Side-chain swaps in a minibinder against a Clostridioides difficile ethanolamine utilization protein

A tyrosine near the N-terminus stood out as the only aromatic residue of the binding site on the target, an ethanolamine utilization protein from Clostridioides difficile. From there the site ran along a largely hydrophobic helix face to loops and strands rich in charged residues.

Target sequence: MNYDNLVDLIMEEIYKKINSNEIKISNKPKAVIVFEQDNNKFNLLKDEFEIVKFDKSIKECEIVIVSRLCMRGLSNIALGNSTSDEERFILKMIMKGKKVYVLDEGIEYKKYKDTAPKALYKKFMSFEDEICKFGVEIIKDLNIITKNKLNIQKELEST

Starting binder, 65 residues in three helices: SSPAEQARLRLAMRLFRTLLMIDAGIPGDDVMAYLDAALRGDDDYFDDDVTEEEFVRSVRAYFAQ

The two are predicted to dock like this:
């Protein structure tokens, strides 16, 4: 099959869209949101960050915010494993030393505190402890993210 | 198929993904980084998870309006 005609056709369309200003560029550090459907949940961060929902074409960011972390995802990340594009992205960003936040309210296993077999619940507690050793920060309030950025900036500006 | 044809197929697939990223509103710096990597032929940048059949069908649908 001759793919040169396809390349030319697609490139022409890309150039048309670039020349019509259909792409948007931001100077804000990028925060990638993983496992979240609500587009408005992170609006308070938009002053400090470019908020982007995860897409597999996104290869890097300054911070990752994991809104929901199911039992599969928690165990996979704790074991250095992945079975989804989202889990793979989170692991790559940890390996690159990027800041990763997990919303405490989104951690699934905690919903079963009163019903789960104690040994199994304790195993998931240990998985949570393990990801924290990787530098993952579990947060209850999104304002912690803004405060962490501001404190670093103030420290760099002071003599 | 030849190595040259395979390289052109990969380029076409990656460029088409770039086009879809623009339509999806992906940030412009990500779009431009993706485009640049595709044009350089930086194979480590890409996962290449779409079959030729899926790609050809999607391109035809896209340009058929």
């Amino acid at each position: 099959m001759n793919y040169d005609n396809l390349v030319d056709l697609i490139m022409e369309e890309i150039y048309k869209k670039i020349n019509s200003n259909e792409i948007k560029i931001s100077n804000k550090p990028k925060a990638v949101i993983v496992f979240e459907q609500d587009n408005n949940k992170f609006n308070l961060l938009k002053d400090e960050f470019e908020i982007v929902k995860f897409d597999k074409s996104i290869k890097e960011c300054e911070i990752v915010i994991v809104s929901r972390l199911c039992m599969r995802g928690l165990s996979n990340i704790a074991l250095g494993n992945s079975t989804s594009d989202e889990e793979r992205f989170i692991l790559k960003m940890i390996m690159k030393g990027k800041k990763v936040y997990v919303l405490d309210e989104g951690i699934e296993y905690k919903k079963y505190k009163d019903t789960a077999p104690k040994a199994l619940y304790k195993k998931f507690m240990s998985f949570e402890d393990e990801i924290c050793k990787f530098g993952v920060e579990i947060i209850k309030d999104l304002n912690i993210i803004t405060k962490n950025k501001l404190n670093i900036q103030k420290e760099l500006e002071s003599t | 198929s030849s190595p040259a044809e395979q390289a052109r197929l990969r380029l076409a697939m990656r460029l088409f993904r770039t086009l879809l990223m623009i339509d999806a509103g992906i940030p412009g710096d990500d779009v431009m980084a993706y485009l640049d990597a595709a044009l350089r032929g930086d194979d480590d940048y890409f996962d290449d998870d779409v079959t030729e059949e899926e790609f050809v069908r999607s391109v035809r649908a896209y340009f058929a309006q």

All structures and outcomes here were computed rather than measured, so real binding may differ. Each variant was made from the working design, the best up to that point, and compared with it.

Variant 1. Ile26Leu changed a binder loop residue that grazed target Asp55. With this swap, the modelled complex seemed more tightly bound. Leu26 rested against Asp55, binder Arg17 gained a hydrogen bond to target Ser57, and binder Asp47 gained a salt bridge to target Arg88, though a backbone hydrogen bond to target Lys59 went. Moving the side-chain branch away from the backbone may have let the loop settle. The swap was kept.

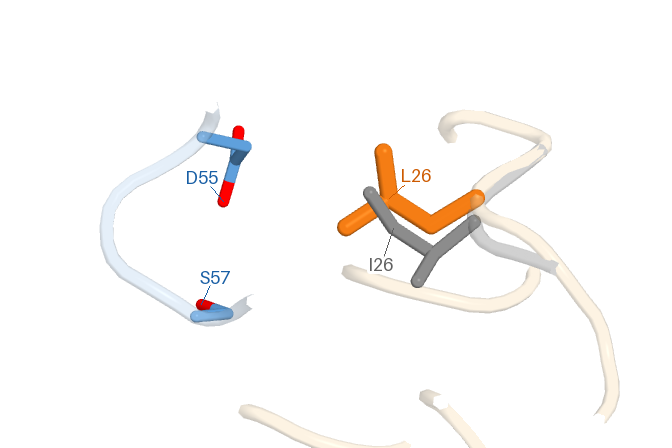
Ile26Leu near target Asp55 and Ser57, with the old side chain gray, the new one orange and target residues blue. The close-ups each come from a single predicted structure, whose polar contacts are dashed; the discussion ignores those that don't recur across predictions.

Variant 2. Leu19Met/Asp23Ser/Leu39Ile altered helices 1 and 2. Leu19 had lain against target Ile10, Glu13, Ile14 and Lys17, Asp23 had paired with that lysine, and Leu39 had brushed target Met11. Once the swaps were introduced, the predicted interaction weakened. Met19 lost Ile10, Ser23 could not keep the salt bridge, and Ile39 had no lasting contact. Lost packing and lost charge pairing may both have mattered.

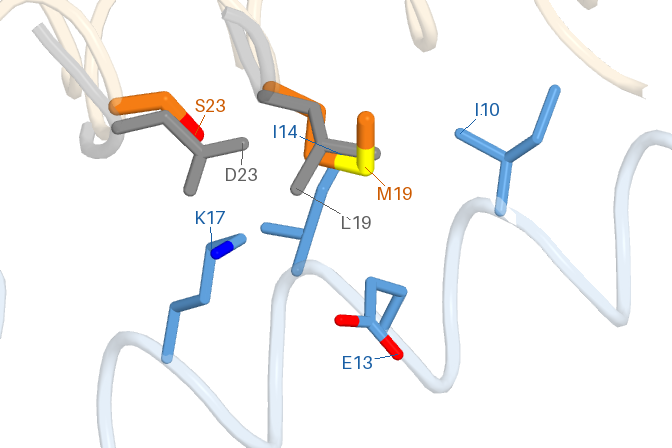
Leu19Met and Asp23Ser beside target Ile10, Glu13, Ile14 and Lys17.

Variant 3. Phe16Leu/Arg17His/Asp30Gln replaced helix 1 residues that met target Ile10 (Phe16) and Asp55 and Ser57 (Arg17), plus a helix 2 aspartate that met target Lys30 and Ile58. Predicted binding worsened greatly. Leu16 scarcely reached Ile10, His17 lost its partners, and Gln30 held Lys30 by a hydrogen bond instead of a salt bridge. The shorter helix 1 side chains plausibly fell short, but no swap was isolated.

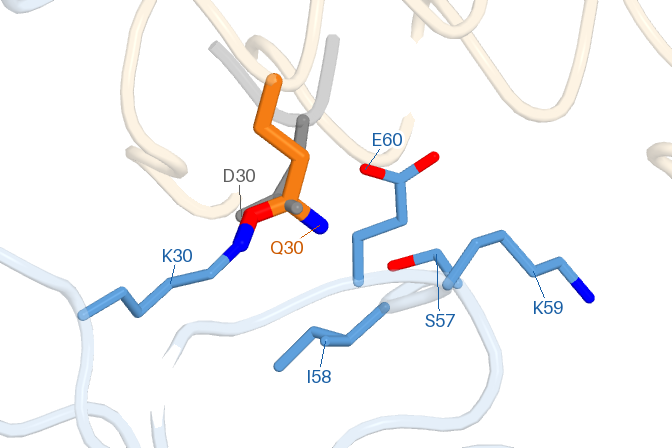
Asp30Gln with target Lys30, Ser57, Ile58, Lys59 and Glu60.

Variant 4. Arg8Ala shortened a helix 1 residue that paired with target Asp4 and leaned on target Val7. With alanine there, the modelled complex seemed about as tightly bound. Ala8 met target Tyr3 instead, and binder Asp47 lost target Arg88. The Asp4 salt bridge was apparently dispensable, but the working design stayed unchanged.

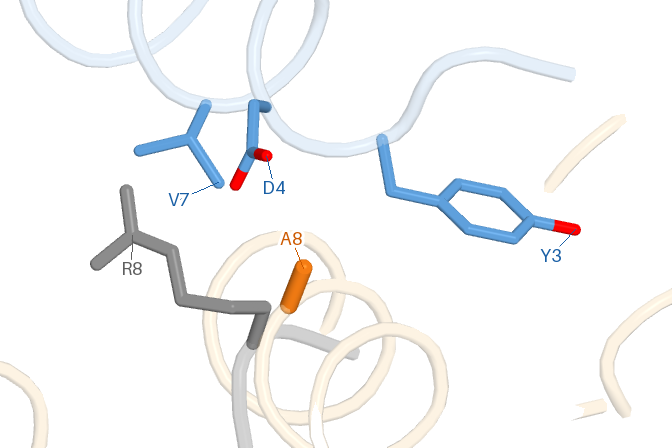
Arg8Ala beside target Tyr3, Asp4 and Val7.

Variant 5. Arg17Glu reversed the charge of the helix 1 residue that bridged to target Asp55 and hydrogen-bonded to target Ser57. Once it was in place, the computed interaction weakened sharply. Glu17 lost both and paired with target Lys59. A carboxylate near Asp55 was probably repelled, and the new salt bridge appeared a poor substitute.

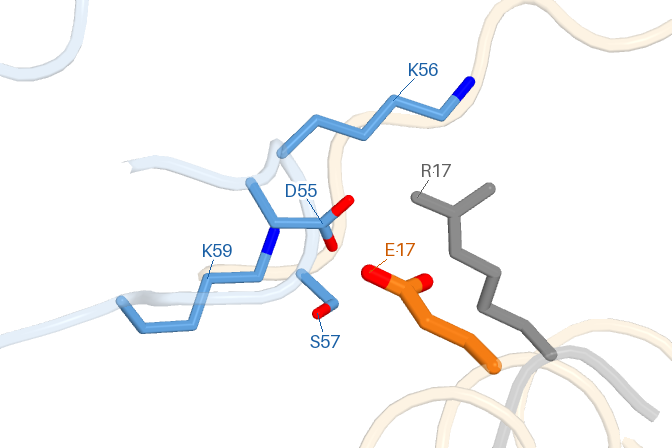
Arg17Glu among target Asp55, Lys56, Ser57 and Lys59.

Variant 6. Asp47Ile replaced a binder loop aspartate that formed salt bridges with target Lys59 and Arg88. Binding was predicted to worsen. Ile47 only skimmed target Asp85 and Arg88, although binder Tyr45 regained its backbone hydrogen bond to Lys59. This basic patch likely preferred an acidic partner.

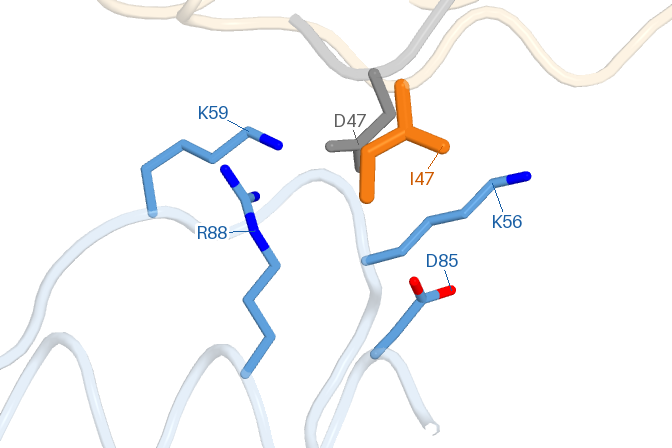
Asp47Ile near target Lys56, Lys59, Asp85 and Arg88.

Variant 7. Leu19Gln/Asp47Ile/Phe55Tyr changed the leucine lying along the target helix, the same loop aspartate, and a helix 3 ring seated on target Leu6 and Ile10. With these swaps, the modelled complex seemed more loosely bound. Gln19 kept only target Lys17, Ile47 formed no salt bridges, and Tyr55 merely brushed Leu6. Binder Asp48 took over target Arg88. Added polarity may have suited the helix face poorly, though Asp47Ile alone had already been unfavorable.

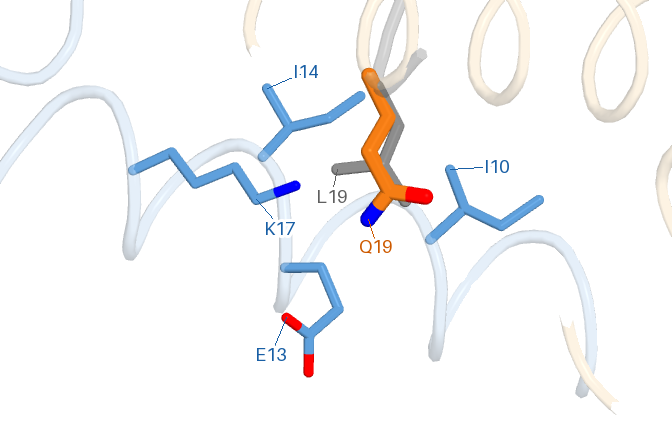
Leu19Gln beside target Ile10, Glu13, Ile14 and Lys17.

Variant 8. Arg8Ala/Met32Leu/Val56Leu put a swap in each helix. Arg8 had touched target Asp4 and Val7, Met32 target Ile23, and Val56 target Met1. Once they were introduced, the predicted interaction strengthened. Both leucines kept the old partners, while Ala8 and binder Glu52 settled against target Tyr3. Since Arg8Ala alone had been neutral, a better fit of one or both leucines seemed likely. All three swaps entered the working design.

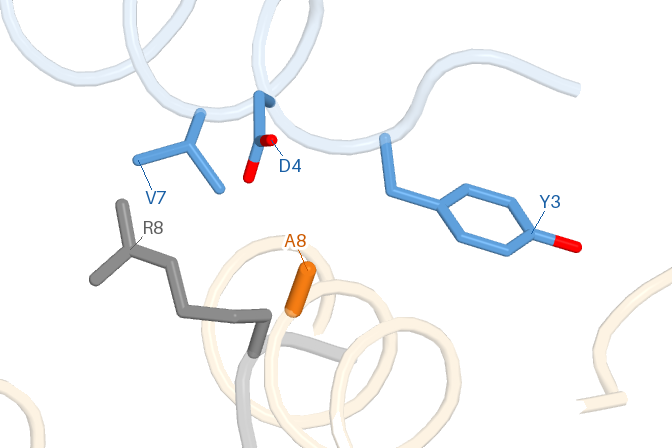
Arg8Ala with target Tyr3, Asp4 and Val7.

Variant 9. Ser58Ala altered a helix 3 residue with no lasting target contact. Predicted binding held about level. Ala58 also stayed clear of the target, which probably explained the indifference, and the swap was not kept.

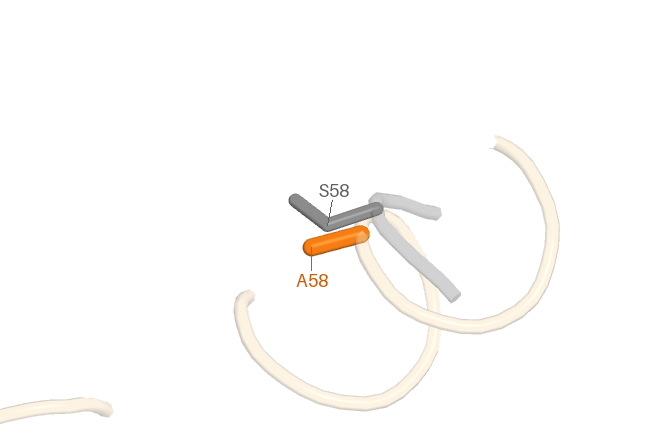
Ser58Ala, with no target residue near enough to draw.

Variant 10. Leu15Asp/Leu19Ile/Leu35Pro changed leucines in helices 1 and 2 that converged on target Ile14 and together also covered target Ile10, Met11, Glu13 and Lys17. With this set, the complex was predicted to be far more loosely bound. The binder could not be placed reliably, so no new contacts could be read. A charge in the hydrophobic patch and a proline within a helix were both plausible causes.

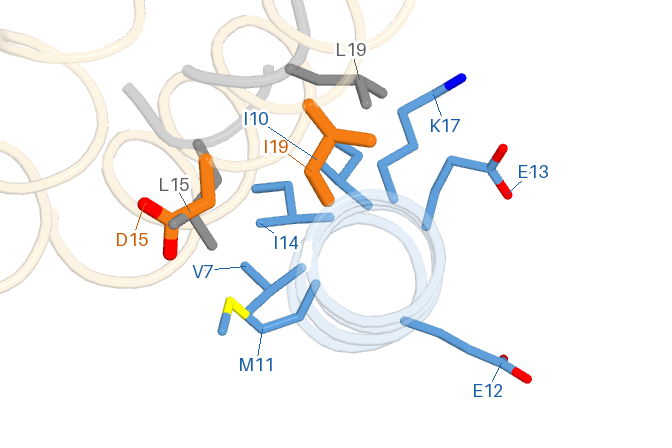
Leu19Ile and Leu15Asp, overlaid on the earlier design's pose, near target Ile10, Met11, Ile14 and Lys17.

Variant 11. Asp29Tyr/Arg60His/Tyr62Ser involved light contacts: Asp29 in helix 2 with target Lys24 and Ile25, and, in helix 3, Arg60 with target Met1 and Tyr62 with target Glu13 and Lys17. Once the swaps were made, the computed interaction weakened. Tyr29 lay on Ile25 and binder Val59 reached target Leu6, but His60 and Ser62 disengaged, and binder Glu52 stopped packing against target Tyr3. These mixed changes gave no clear explanation.

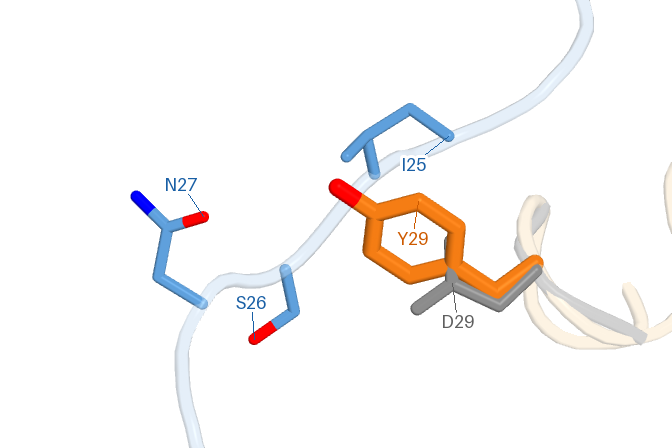
Asp29Tyr beside target Ile25, Ser26 and Asn27.

Variant 12. Asp30Ala trimmed the helix 2 residue that paired with target Lys30 and touched target Ile58. Binding was predicted to hold roughly steady. Ala30 lost both contacts, suggesting they were worth little, perhaps because water competes well for such charges. The working design retained Asp30.

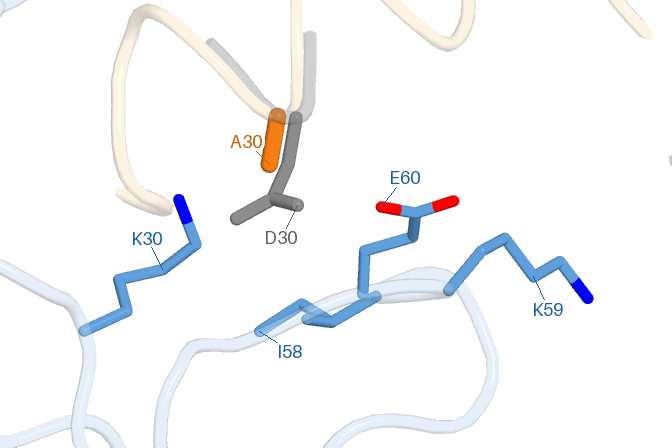
Asp30Ala near target Lys30, Ile58, Lys59 and Glu60.

Variant 13. Ala8Leu enlarged the helix 1 residue resting on target Tyr3. With leucine there, the modelled complex seemed about as tightly bound. Leu8 only grazed target Tyr3, Asp4 and Val7, and binder Glu52 lost its packing against the tyrosine. The position appeared tolerant of size, and alanine stayed.

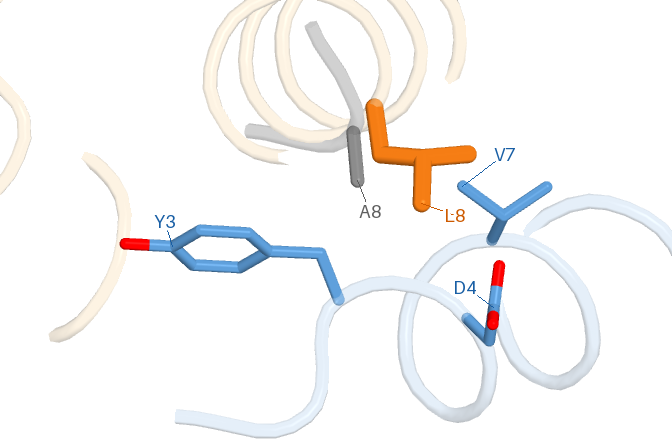
Ala8Leu beside target Tyr3, Asp4 and Val7.

Variant 14. Ala12Pro/Leu26Asn/Phe55Tyr spanned the interface. Ala12 in helix 1 had skimmed target Tyr3, Leu6, Val7 and Ile10, Leu26 had met target Asp55 and Ile58, and Phe55 had covered target Leu6 and Ile10. Once they were swapped, the predicted interaction weakened greatly. Pro12 touched Val7, but Asn26 let go, Tyr55 hardly reached its partners, and binder Thr18, Met21 and Pro27 each lost packing. Helix distortion and added polarity could both have contributed.

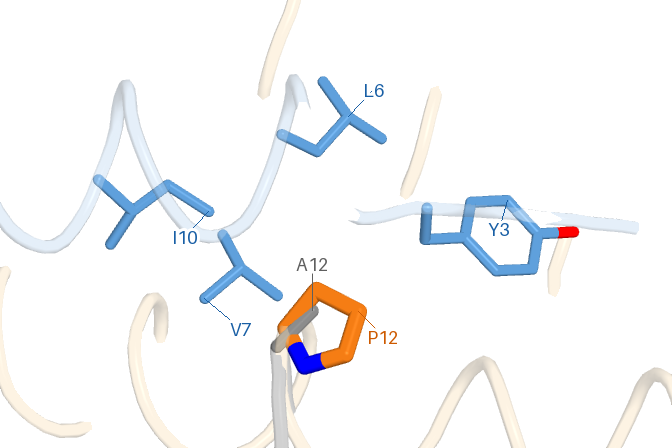
Ala12Pro facing target Tyr3, Leu6, Val7 and Ile10.

Variant 15. Pro27Phe/Leu35Phe/Val59Ser replaced a loop proline on target Glu50 and Val52, a helix 2 leucine on target Met11 and Ile14, and a helix 3 valine grazing target Leu6 and Ile10. Computed binding worsened sharply. Phe27 kept the proline's partners, Phe35 added target Tyr15 and Ile18, and Ser59 brushed only Leu6. Nearby, binder Leu26, Asp30 and Leu32 lost packing, so the larger rings may have displaced the loop and helix 2.

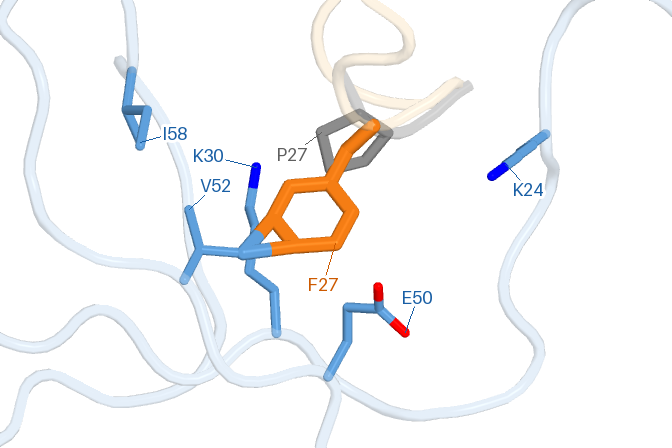
Pro27Phe near target Lys24, Lys30, Glu50 and Val52.

Variant 16. Leu9Ile changed a binder helix 1 residue lying against target Tyr3. With this isomer, the modelled complex seemed roughly as tightly bound. Ile9 kept the contact, so either branching pattern apparently suited the ring. The swap was not carried forward.

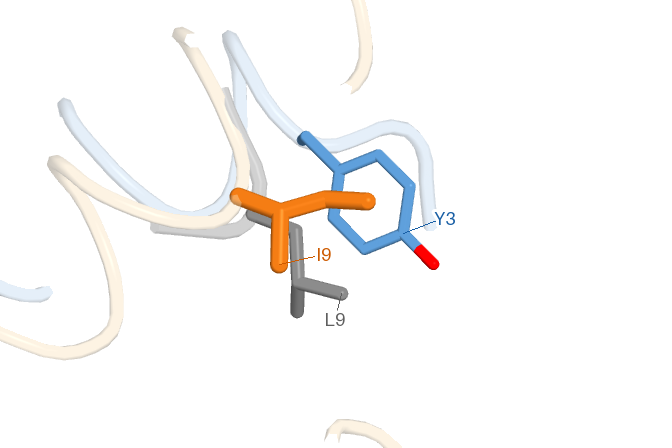
Leu9Ile beside target Tyr3.

Variant 17. Leu9Glu/Pro27Phe/Phe55Met altered the binder's contacts with target Tyr3, with target Glu50 and Val52, and with target Leu6 and Ile10, respectively. Once the swaps were introduced, the predicted interaction became far weaker. Glu9 still met Tyr3, Phe27 only skimmed target Lys30 and Glu50, and Met55 lost Ile10. Binder Leu26, Asp30 and Leu32 lost packing as in variant 15, casting suspicion on the shared Pro27Phe without isolating it.

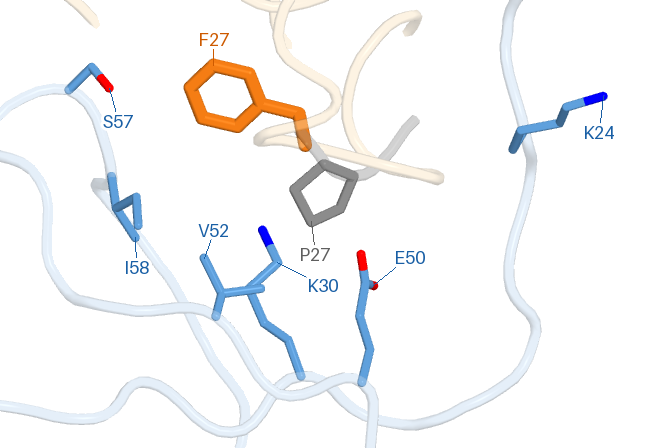
Pro27Phe with target Lys30, Glu50, Val52, Ser57 and Ile58.

Variant 18. Leu15Trp enlarged a helix 1 residue seated among target Ile10, Met11 and Ile14. Predicted binding worsened. Trp15 traded Ile10 for target Val7, and binder Thr18 came off Ile14, although polar contacts formed with target Lys56 and Lys59. The indole was probably too bulky for this spot.

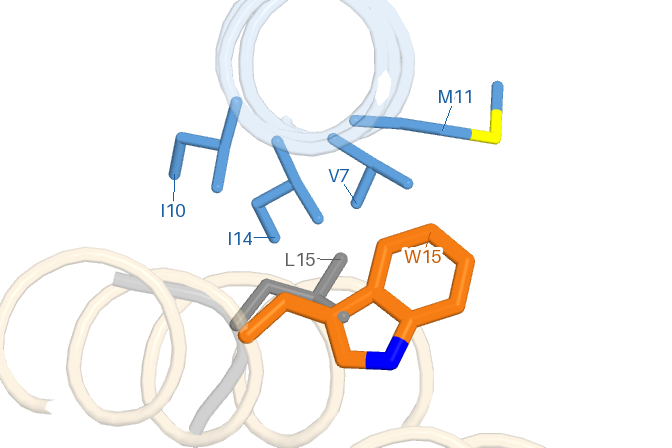
Leu15Trp among target Val7, Ile10, Met11 and Ile14.

Variant 19. Leu20Glu placed a charge at a helix 1 position without lasting target contact. With this swap, the modelled complex seemed more tightly bound. Glu20 did not engage the target either, so the contacts did not explain the gain. A more polar surface may have suited the binder's own fold. The swap was kept.

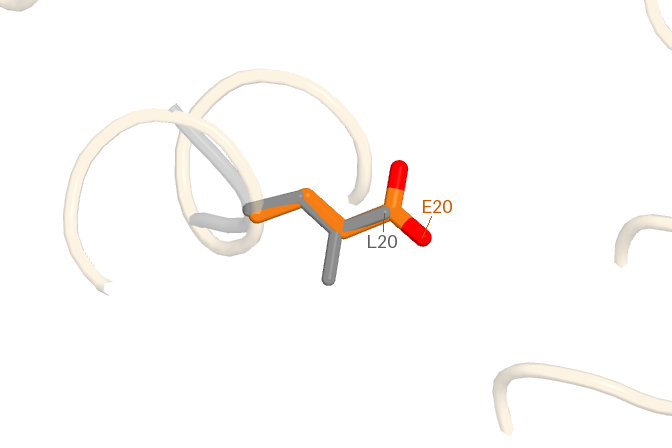
Leu20Glu, with no target residue within drawing range.

The best design overall carried Arg8Ala/Leu20Glu/Ile26Leu/Met32Leu/Val56Leu. It was predicted to bind far better than the start, with a confidently modelled interface.

Final sequence: SSPAEQAALRLAMRLFRTLEMIDAGLPGDDVLAYLDAALRGDDDYFDDDVTEEEFLRSVRAYFAQ

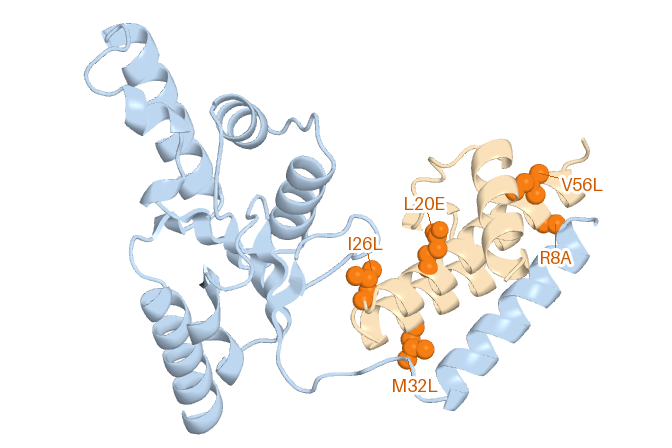
The whole final complex, with the target pale blue, the binder pale orange and side chains that differ from the start as orange spheres.

The predictions favored close hydrophobic cover of target Leu6, Ile10, Met11 and Ile14, supplied by binder leucines at 15, 19 and 35 and phenylalanines at 16 and 55, though most of that evidence came from combined swaps. On the charged side, single swaps supported binder Arg17 opposite target Asp55 and Ser57, an acid at binder position 47 for target Lys59 and Arg88, and leucine at binder position 26. Binder leucines at 32 and 56 were favored as part of a set, and glutamate at 20 without direct contact. Binder positions 8, 9, 30 and 58 tolerated the single swaps tried.

The predictions disfavored charge reversal at binder position 17, isoleucine at 47 and tryptophan at 15. With less certainty, they also argued against polar groups on the hydrophobic face, prolines inside helices, and a bulky ring in place of binder Pro27.